# Shaping a nanobody against an Fe2OG dioxygenase domain

The starting design was a nanobody directed at an Fe2OG dioxygenase domain-containing protein from Boreoeutheria, possibly represented by just one domain.

Target sequence: HRDVRQKVQLAIAQAFGISASSLYLTKPTFFSRINSTEARTAHDEYWHAHVDKVTYGSFDYTSLLYLSDYLDDFGGGRFVFMEEGANKTVEPRAGRVSFFTSGSENLHRVERVHWGTRYAVTIAFTCNPDHSIADPAFT

Starting nanobody: QVQLVESGGGLVQVGGSLRLSCVVSGSYFETAELGWYRQAPGKRREMVADINLLDVTNYAGSVKGRFTISRDNAKKTSYLQMNNVKPEDTGVYYCRLTFLNTYWGQGTQVTVSS

A model of the two together, with the target as the first chain:
């Protein structure tokens, strides 16, 4: 877990031309488990399509680590970037990672899961130290 | 600007080995998903292997156990090691890089002869 977070943090810093020391973990890592029954209660406990930092004002960079396979483990549940000019779909696959800036330029949603179970992890970062959380290294 | 250049293709005997290289210039090498695809005459381009920033790999069933994808971040190079090649491995092999957008190389021909 901690090795994955560090690798993603360094990758974001490199990809977007910023210092890794300027990135802070801003929210505890989210594990999500979505099946067809749980999709009906998206507001409270369901990891539903997130649209940028409007929902979480502290997010500057979002990453997703997928833990299950589209069409083998579940149906539906693809990640969809709803960008002007083209919707881009990411098909989850165990171990696949995507990351992007959290602003309105990356409007997105997750398709409803129709069968099986979708597992994913969300790891989010901020450039604002006031929004940082402590490294969970055994607090 | 991202550019991908494949090399290492050529003629190889059935059962032999060949290593393809893809040198990437520009940004995103270490953060992207890197892949190799191939296209045989009269067929569609198909995925052969891919590897992501966490070194998680995926292989087409027809090449599992025979082909290995790897990368060298210092050289910004993706490799496809092809072992125990078969006639059906003949085709043009393309390097792919995916980070937000998808980028392709020009392709390198692999021909498996008996």
């Amino acid at each position: 877990h901690r090795d994955v977070r560090q690798k993603v943090q360094l990758a974001i810093a490199q990809a977007f031309g910023i210092s890794a020391s300027s990135l802070y973990l801003t929210k505890p890592t989210f594990f999500s488990r979505i099946n067809s029954t749980e999709a009906r209660t998206a507001h409270d406990e369901y990891w539903h399509a997130h649209v940028d930092k409007v929902t979480y004002g502290s997010f500057d960079y979002t990453s997703l680590l997928y833990l299950s396979d589209y069409l083998d483990d579940f149906g539906g549940g693809r990640f969809v970037f709803m960008e002007e000019g083209a919707n881009k779909t990411v098909e989850p696959r165990a171990g696949r990672v995507s990351f992007f800036t959290s602003g309105s330029e990356n409007l997105h949603r997750v398709e409803r899961v129709h069968w099986g179970t979708r597992y994913a992890v969300t790891i989010a970062f901020t450039c604002n130290p006031d929004h940082s959380i402590a490294d969970p290294a055994f607090t | 600007q991202v550019q991908l250049v494949e090399s290492g293709g050529g003629l190889v005997q059935v059962g032999g080995s060949l290593r393809l290289s893809c040198v990437v210039s520009g940004s995103y090498f270490e953060t992207a998903e890197l892949g190799w695809y191939r296209q045989a005459p009269g067929k569609r381009r198909e995925m052969v292997a891919d590897i992501n920033l966490l070194d998680v790999t995926n292989y087409a069933g027809s090449v599992k156990g025979r082909f290995t994808i790897s990368r060298d971040n210092a050289k910004k190079t993706s490799y496809l090691q092809m072992n125990n090649v078969k006639p059906e491995d003949t085709g043009v092999y393309y390097c792919r890089l995916t980070f937000l957008n998808t980028y392709w190389g020009q392709g390198t021909q692999v021909t498996v002869s008996s």

Residues are numbered sequentially along each chain, without an antibody numbering scheme. All structures and binding effects here are predictions, not measurements.

The nanobody sat across a helix and neighbouring strands of the target. In CDR1, E30 and T31 met the helix, while E33 formed salt bridges with target R93 and R96. In CDR2, L53 and L54 covered target V97, N52 hydrogen-bonded to the backbone of target G95, and D50 paired with target R93. In CDR3, the binder's F99 rested on the target's A15 and F99, and N101 hydrogen-bonded to target K88.

## 1. Y28V/F99R

Against the starting design, Y28V/F99R was predicted to bind more strongly. In CDR1, Y28 had only grazed target A15, whereas V28 packed against target Q14, although binder E30 lost its contacts there. Binder R99 gave up A15 but still lay against the target's F99 and added a hydrogen bond to its backbone. Arginine's long stem and polar tip may suit such a site. This design became the current lead.

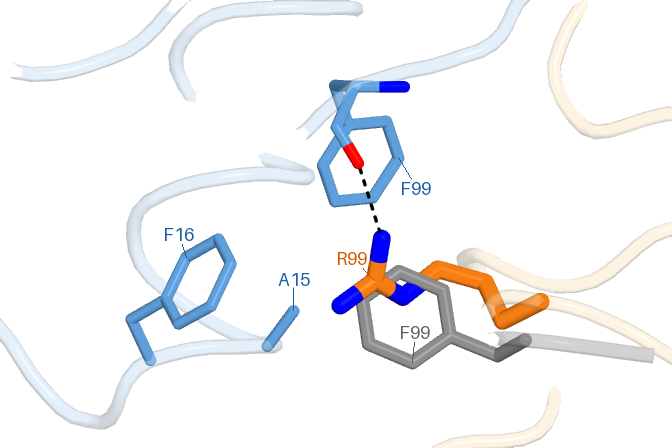
Close-up of F99R with target A15, F16 and F99, showing the old side chain in gray, the new one in orange and target residues in blue. Each close-up shows one of several predicted models, with close polar atoms joined by dashes; only those that persist from model to model count as bonds in the text.

## 2. V28Y/T31I/V56H

All told, the V28Y/T31I/V56H variant was predicted to bind far more weakly than the current lead. Binder V28 had contacted target Q14, T31 had met A11 and F99, and V56 had rested on G95. No reliable pose emerged, leaving the loss unexplained, and the lead was kept.

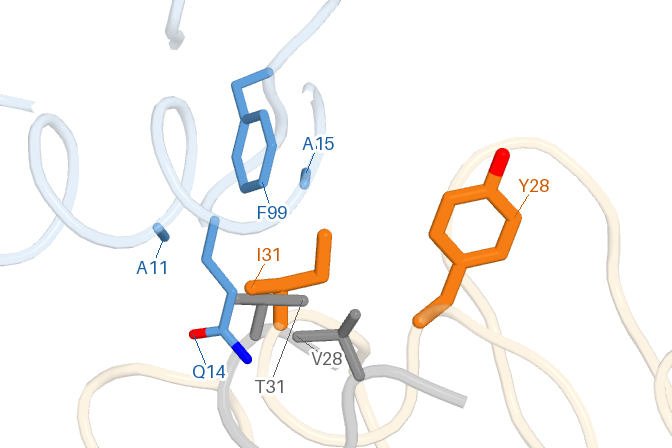
Close-up of T31I and V28Y with target A11, Q14, A15 and F99.

## 3. T31I/V56H/N58W

With T31I/V56H/N58W in place, modelled binding improved, giving a new lead. Binder I31 added target A15 to threonine's contacts, fitting a nonpolar patch. In CDR2, H56 stayed on target G95, and W58 spread from target R93 onto G95 and R96. Both hydrogen-bonded to the target's A94 backbone, while binder E33 lost its bridge to R93.

T31I and V56H also appeared in design 2, so that loss may have reflected restoring Y28, lacking W58, or both.

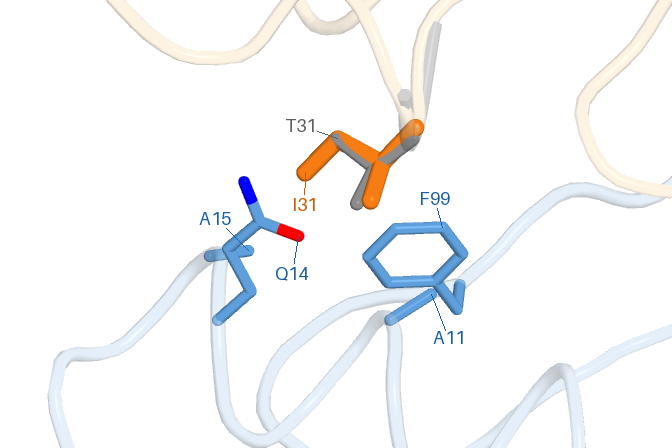
Close-up of T31I with target A11, Q14, A15 and F99.

## 4. I31V/R99Y/N101V

The predicted affinity of I31V/R99Y/N101V was lower than that of the current lead, which was retained. The shorter V31 touched target A11 and Q14 but lost A15 and F99. Binder Y99 packed on those two residues without arginine's backbone hydrogen bond, and V101 could not replace asparagine's bond to target K88. Losing these polar links plausibly contributed.

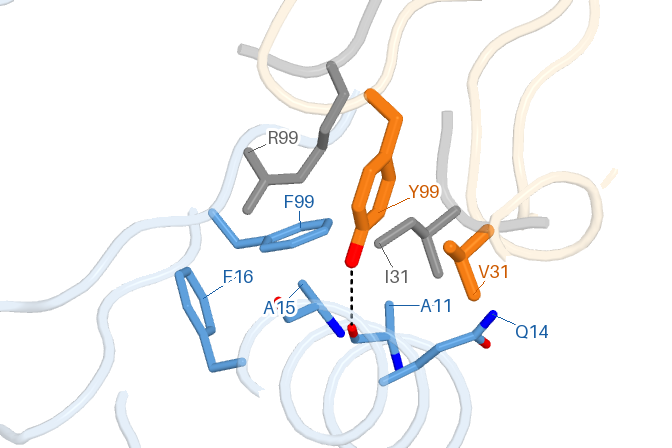
Close-up of I31V and R99Y with target A11, Q14, A15, F16 and F99.

## 5. E33V/L100F/N101Y

For predicted binding, E33V/L100F/N101Y was strongly detrimental and was dropped. Valine removed the charge that paired binder E33 with target R96. Aromatic rings replaced L100, which had brushed target K88, and N101, which had hydrogen-bonded to it. Without a dependable pose, lost charge and added bulk both remained possible causes.

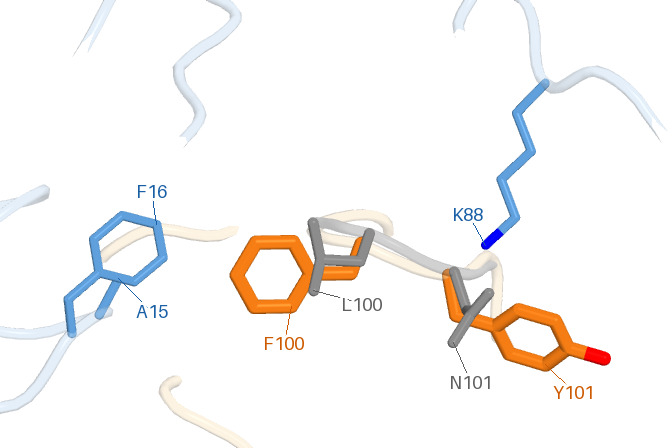
Close-up of L100F and N101Y, overlaid on the earlier design's pose, with target A15, F16 and K88.

## 6. N52L/L54W/H56L

Compared with the current lead, N52L/L54W/H56L was computed to be weaker and was not adopted. The new leucines packed on target R96 and G95, but the backbone hydrogen bonds from binder N52 and H56 disappeared. W54 traded target V4 for V8. Binder W58 also lost its hold on target A94, G95 and R96 while gaining D69, suggesting that the polar residues had helped seat CDR2.

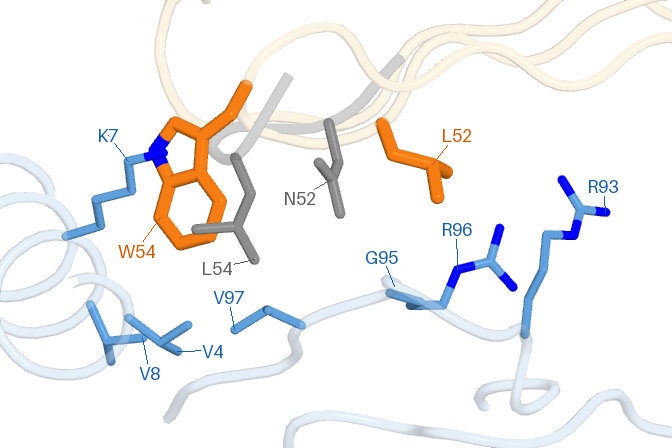
Close-up of L54W and N52L with target V4, K7, V8, R93, G95, R96 and V97.

## 7. L54V/H56L/W58M

Overall, L54V/H56L/W58M was expected to bind much more weakly, so the lead stood. Valine shortened the side chain that had reached target V4, K7 and V97, and the other substitutions removed both rings that had hydrogen-bonded to target A94. Those losses may have mattered, but the variant's placement was too uncertain to tell.

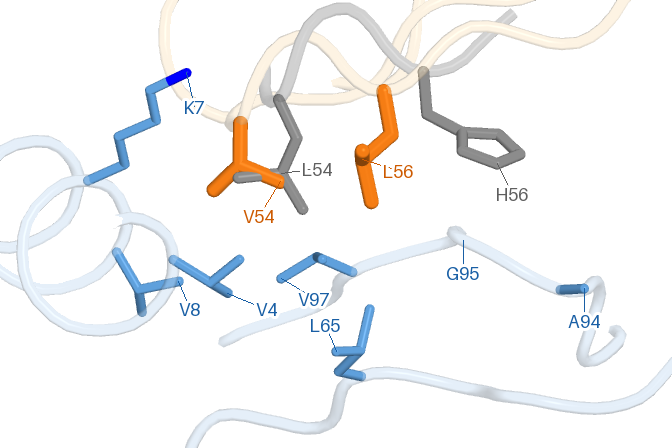
Close-up of L54V and H56L with target V4, K7, V8, L65, A94, G95 and V97.

## 8. I31K/N52L/W58S

Carrying I31K/N52L/W58S, the binder was predicted to fare far worse, and the lead was unchanged. Lysine introduced a charge where I31 had met nonpolar target A11, A15 and F99. Leucine could not supply N52's hydrogen bond to target G95, and serine lacked W58's broad surface. No convincing pose was available to test these explanations.

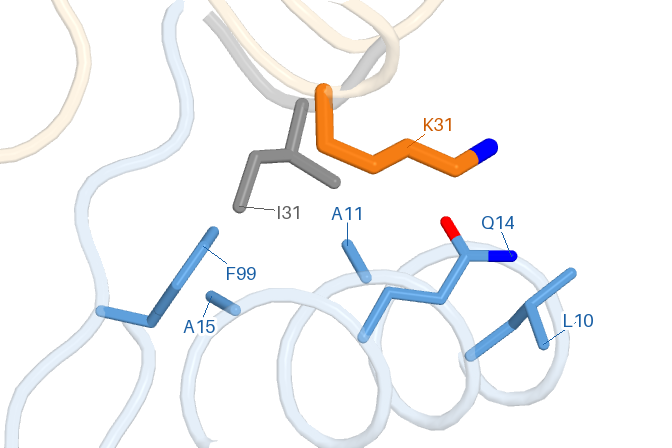
Close-up of I31K with target L10, A11, Q14, A15 and F99.

## 9. L53F/H56S/W58N

Modelled affinity for L53F/H56S/W58N fell well below the current lead's, and the variant was set aside. Phenylalanine enlarged the residue touching target V97, while smaller polar side chains replaced the rings lying over target G95. The complex could not be placed reliably, so no single substitution could be blamed.

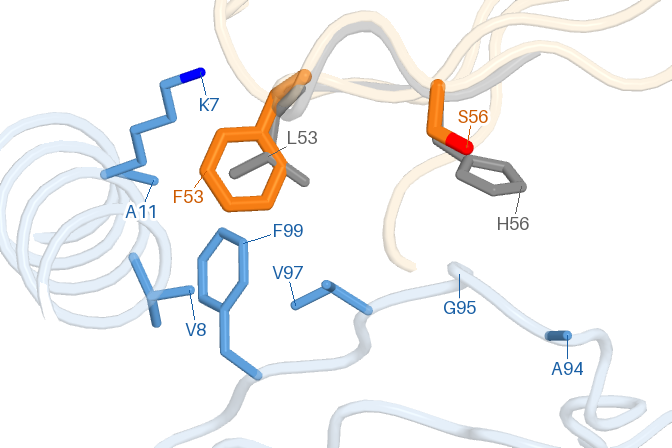
Close-up of L53F and H56S, overlaid on the earlier design's pose, with target K7, V8, A11, A94, G95, V97 and F99.

## 10. D50A/L53F/T102S

For computed binding, D50A/L53F/T102S was beneficial, and it became the current lead. Where binder L53 had contacted only target V97, F53 also reached K7, V8, A11 and F99, spanning helix and strand. A50 gave up the salt bridge to target R93, and position 102 made no lasting contact before or after. The ring's wider packing was the likeliest source of the gain, although it was not tested alone.

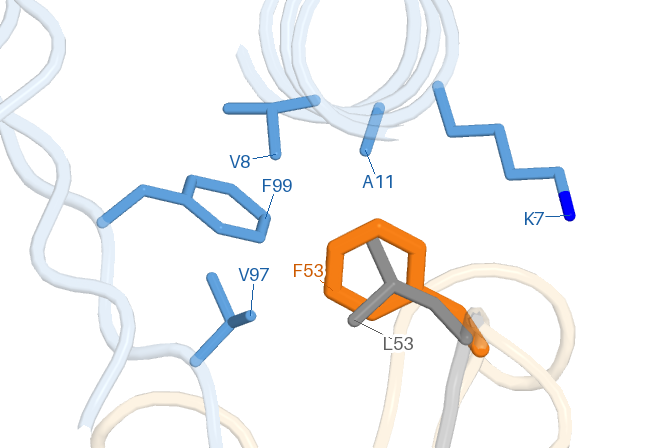
Close-up of L53F with target K7, V8, A11, V97 and F99.

## 11. S27A/E33D/L100V

Relative to the current lead, S27A/E33D/L100V was predicted to be far weaker and was rejected. Binder S27 had no steady contact, but E33 had paired with target R96, and L100 in this lead packed on target F81. Aspartate and valine preserved the chemistry with less reach. Length may therefore matter, though no trustworthy pose showed it.

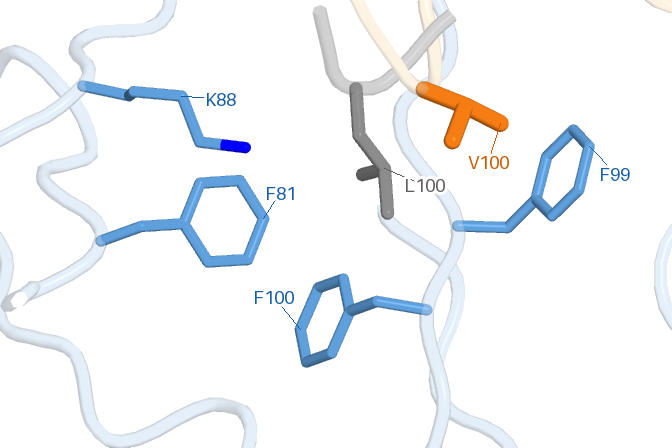
Close-up of L100V, overlaid on the earlier design's pose, with target F81, K88, F99 and F100.

## 12. H56V/W58N/R99F

Taken together, H56V/W58N/R99F greatly weakened predicted binding and was not kept. These reversions removed the binder's hydrogen bonds to the backbones of target A94 and F99. V56 held only target G95, N58 only R93, albeit with a hydrogen bond, and binder F99 regained target A15. Elsewhere, I31 lost target F99 and L100 lost F81. A new bond from binder S27 to target Q14 evidently did not compensate.

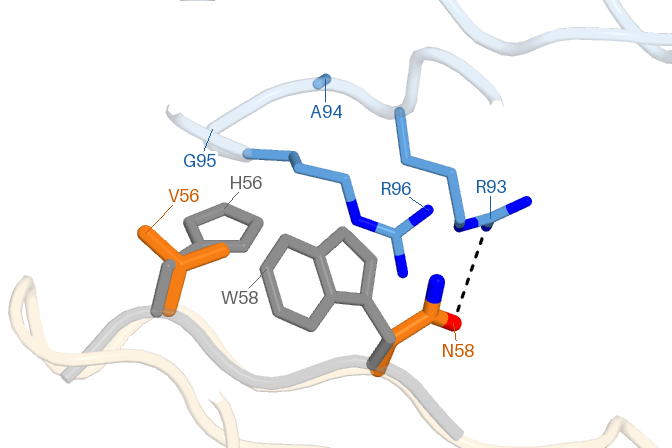
Close-up of W58N and H56V with target R93, A94, G95 and R96.

## 13. N52D/W58N/R99F

With N52D/W58N/R99F, the binder was expected to bind far less well, and the lead remained. The reversions at 58 and 99 recurred, while aspartate removed the side-chain donor available for N52's bond to target G95. The pose was uncertain, so any separate cost of N52D was unknown.

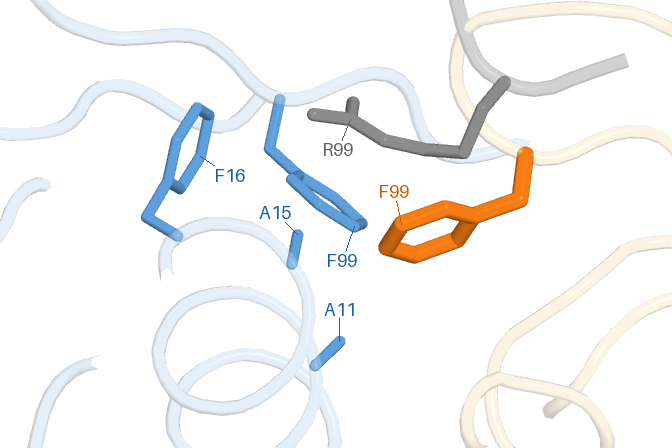
Close-up of R99F with target A11, A15, F16 and F99.

## 14. E33S/L54Y

Predicted affinity was much lower for E33S/L54Y, which was discarded. Serine could not reproduce E33's salt bridge to target R96, and tyrosine added bulk where L54 had met target K7 and V97. No clear pose resulted, but the outcome fitted designs 5 and 11 in suggesting a preference for glutamate at 33.

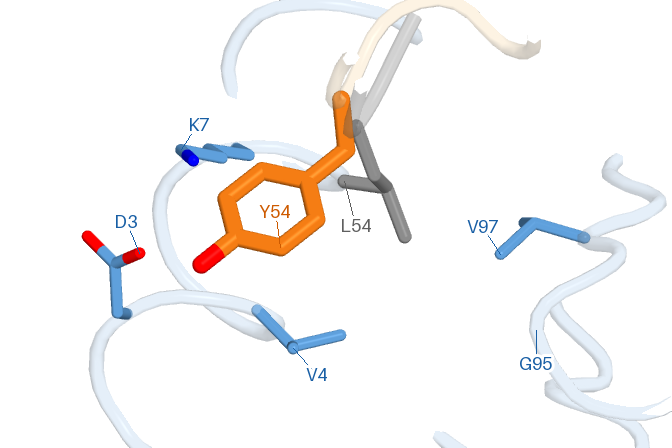
Close-up of L54Y, overlaid on the earlier design's pose, with target D3, V4, K7, G95 and V97.

## 15. I31T/N52K/R99H

In the models, I31T/N52K/R99H was highly detrimental to binding and was passed over. Threonine offered less nonpolar surface to the target helix than I31. Lysine brought positive charge near target R96 in place of N52's backbone bond, and histidine may have lacked R99's reach to the target's F99 backbone. With no secure pose, these remained inferences.

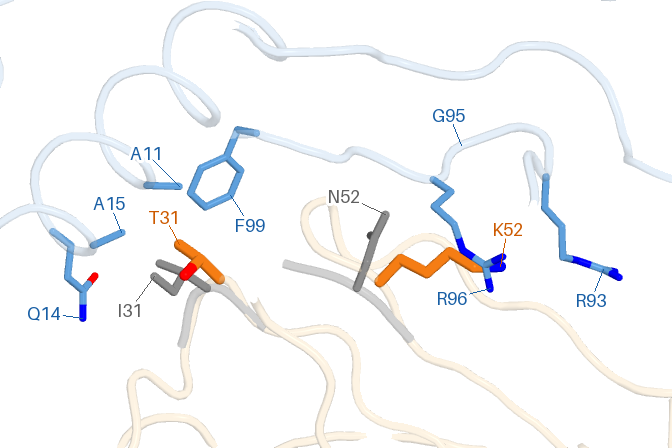
Close-up of N52K and I31T, overlaid on the earlier design's pose, with target A11, Q14, A15, R93, G95, R96 and F99.

## 16. I31L/F53N

Against the current lead, I31L/F53N was computed to be far weaker and was not carried forward. Both original side chains had packed on target A11 and F99. Leucine changed the branching of one, and asparagine made the other small and polar. Disrupting this shared patch was a plausible cause, though no credible pose confirmed it.

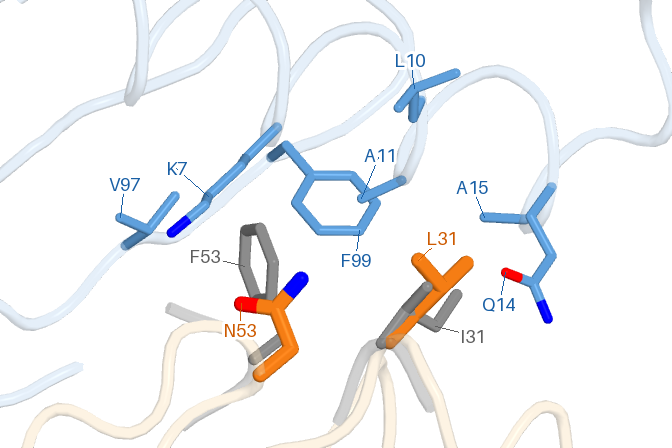
Close-up of F53N and I31L, overlaid on the earlier design's pose, with target K7, L10, A11, Q14, A15, V97 and F99.

## What the target wants from a binder

Design 10 was the best overall, carrying Y28V/T31I/D50A/L53F/V56H/N58W/F99R/T102S. It was predicted to bind far better than the start, with moderate confidence in its modelled interface.

Final nanobody: QVQLVESGGGLVQVGGSLRLSCVVSGSVFEIAELGWYRQAPGKRREMVAAINFLDHTWYAGSVKGRFTISRDNAKKTSYLQMNNVKPEDTGVYYCRLTRLNSYWGQGTQVTVSS

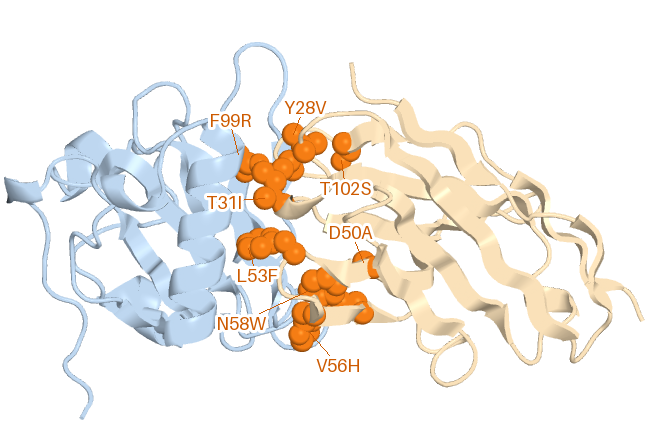
The whole final complex, with the target in pale blue, the binder in pale orange and side chains that differ from the start as orange spheres.

Because substitutions came in groups, preferences at individual positions are inferred. The predictions favor nonpolar packing across the target's helix and adjoining strand: binder I31 against A11, A15 and F99, an aromatic F53 spanning V8, A11, V97 and F99, and L54 against K7 and V97.

Around that patch, they favor side chains that hydrogen-bond to the target backbone: binder N52 to G95, H56 and W58 to A94, and R99 to F99. W58 also covers target R93 and R96. Binder E33 supplies a long acidic partner for target R96, L100 packs on F81, and N101 bonds to K88. The salt bridges to target R93 appeared dispensable.

The predictions argue against shortening or neutralizing binder E33, shrinking W58, making positions 31 or 53 polar, or trading backbone hydrogen bonds for hydrophobic contact alone.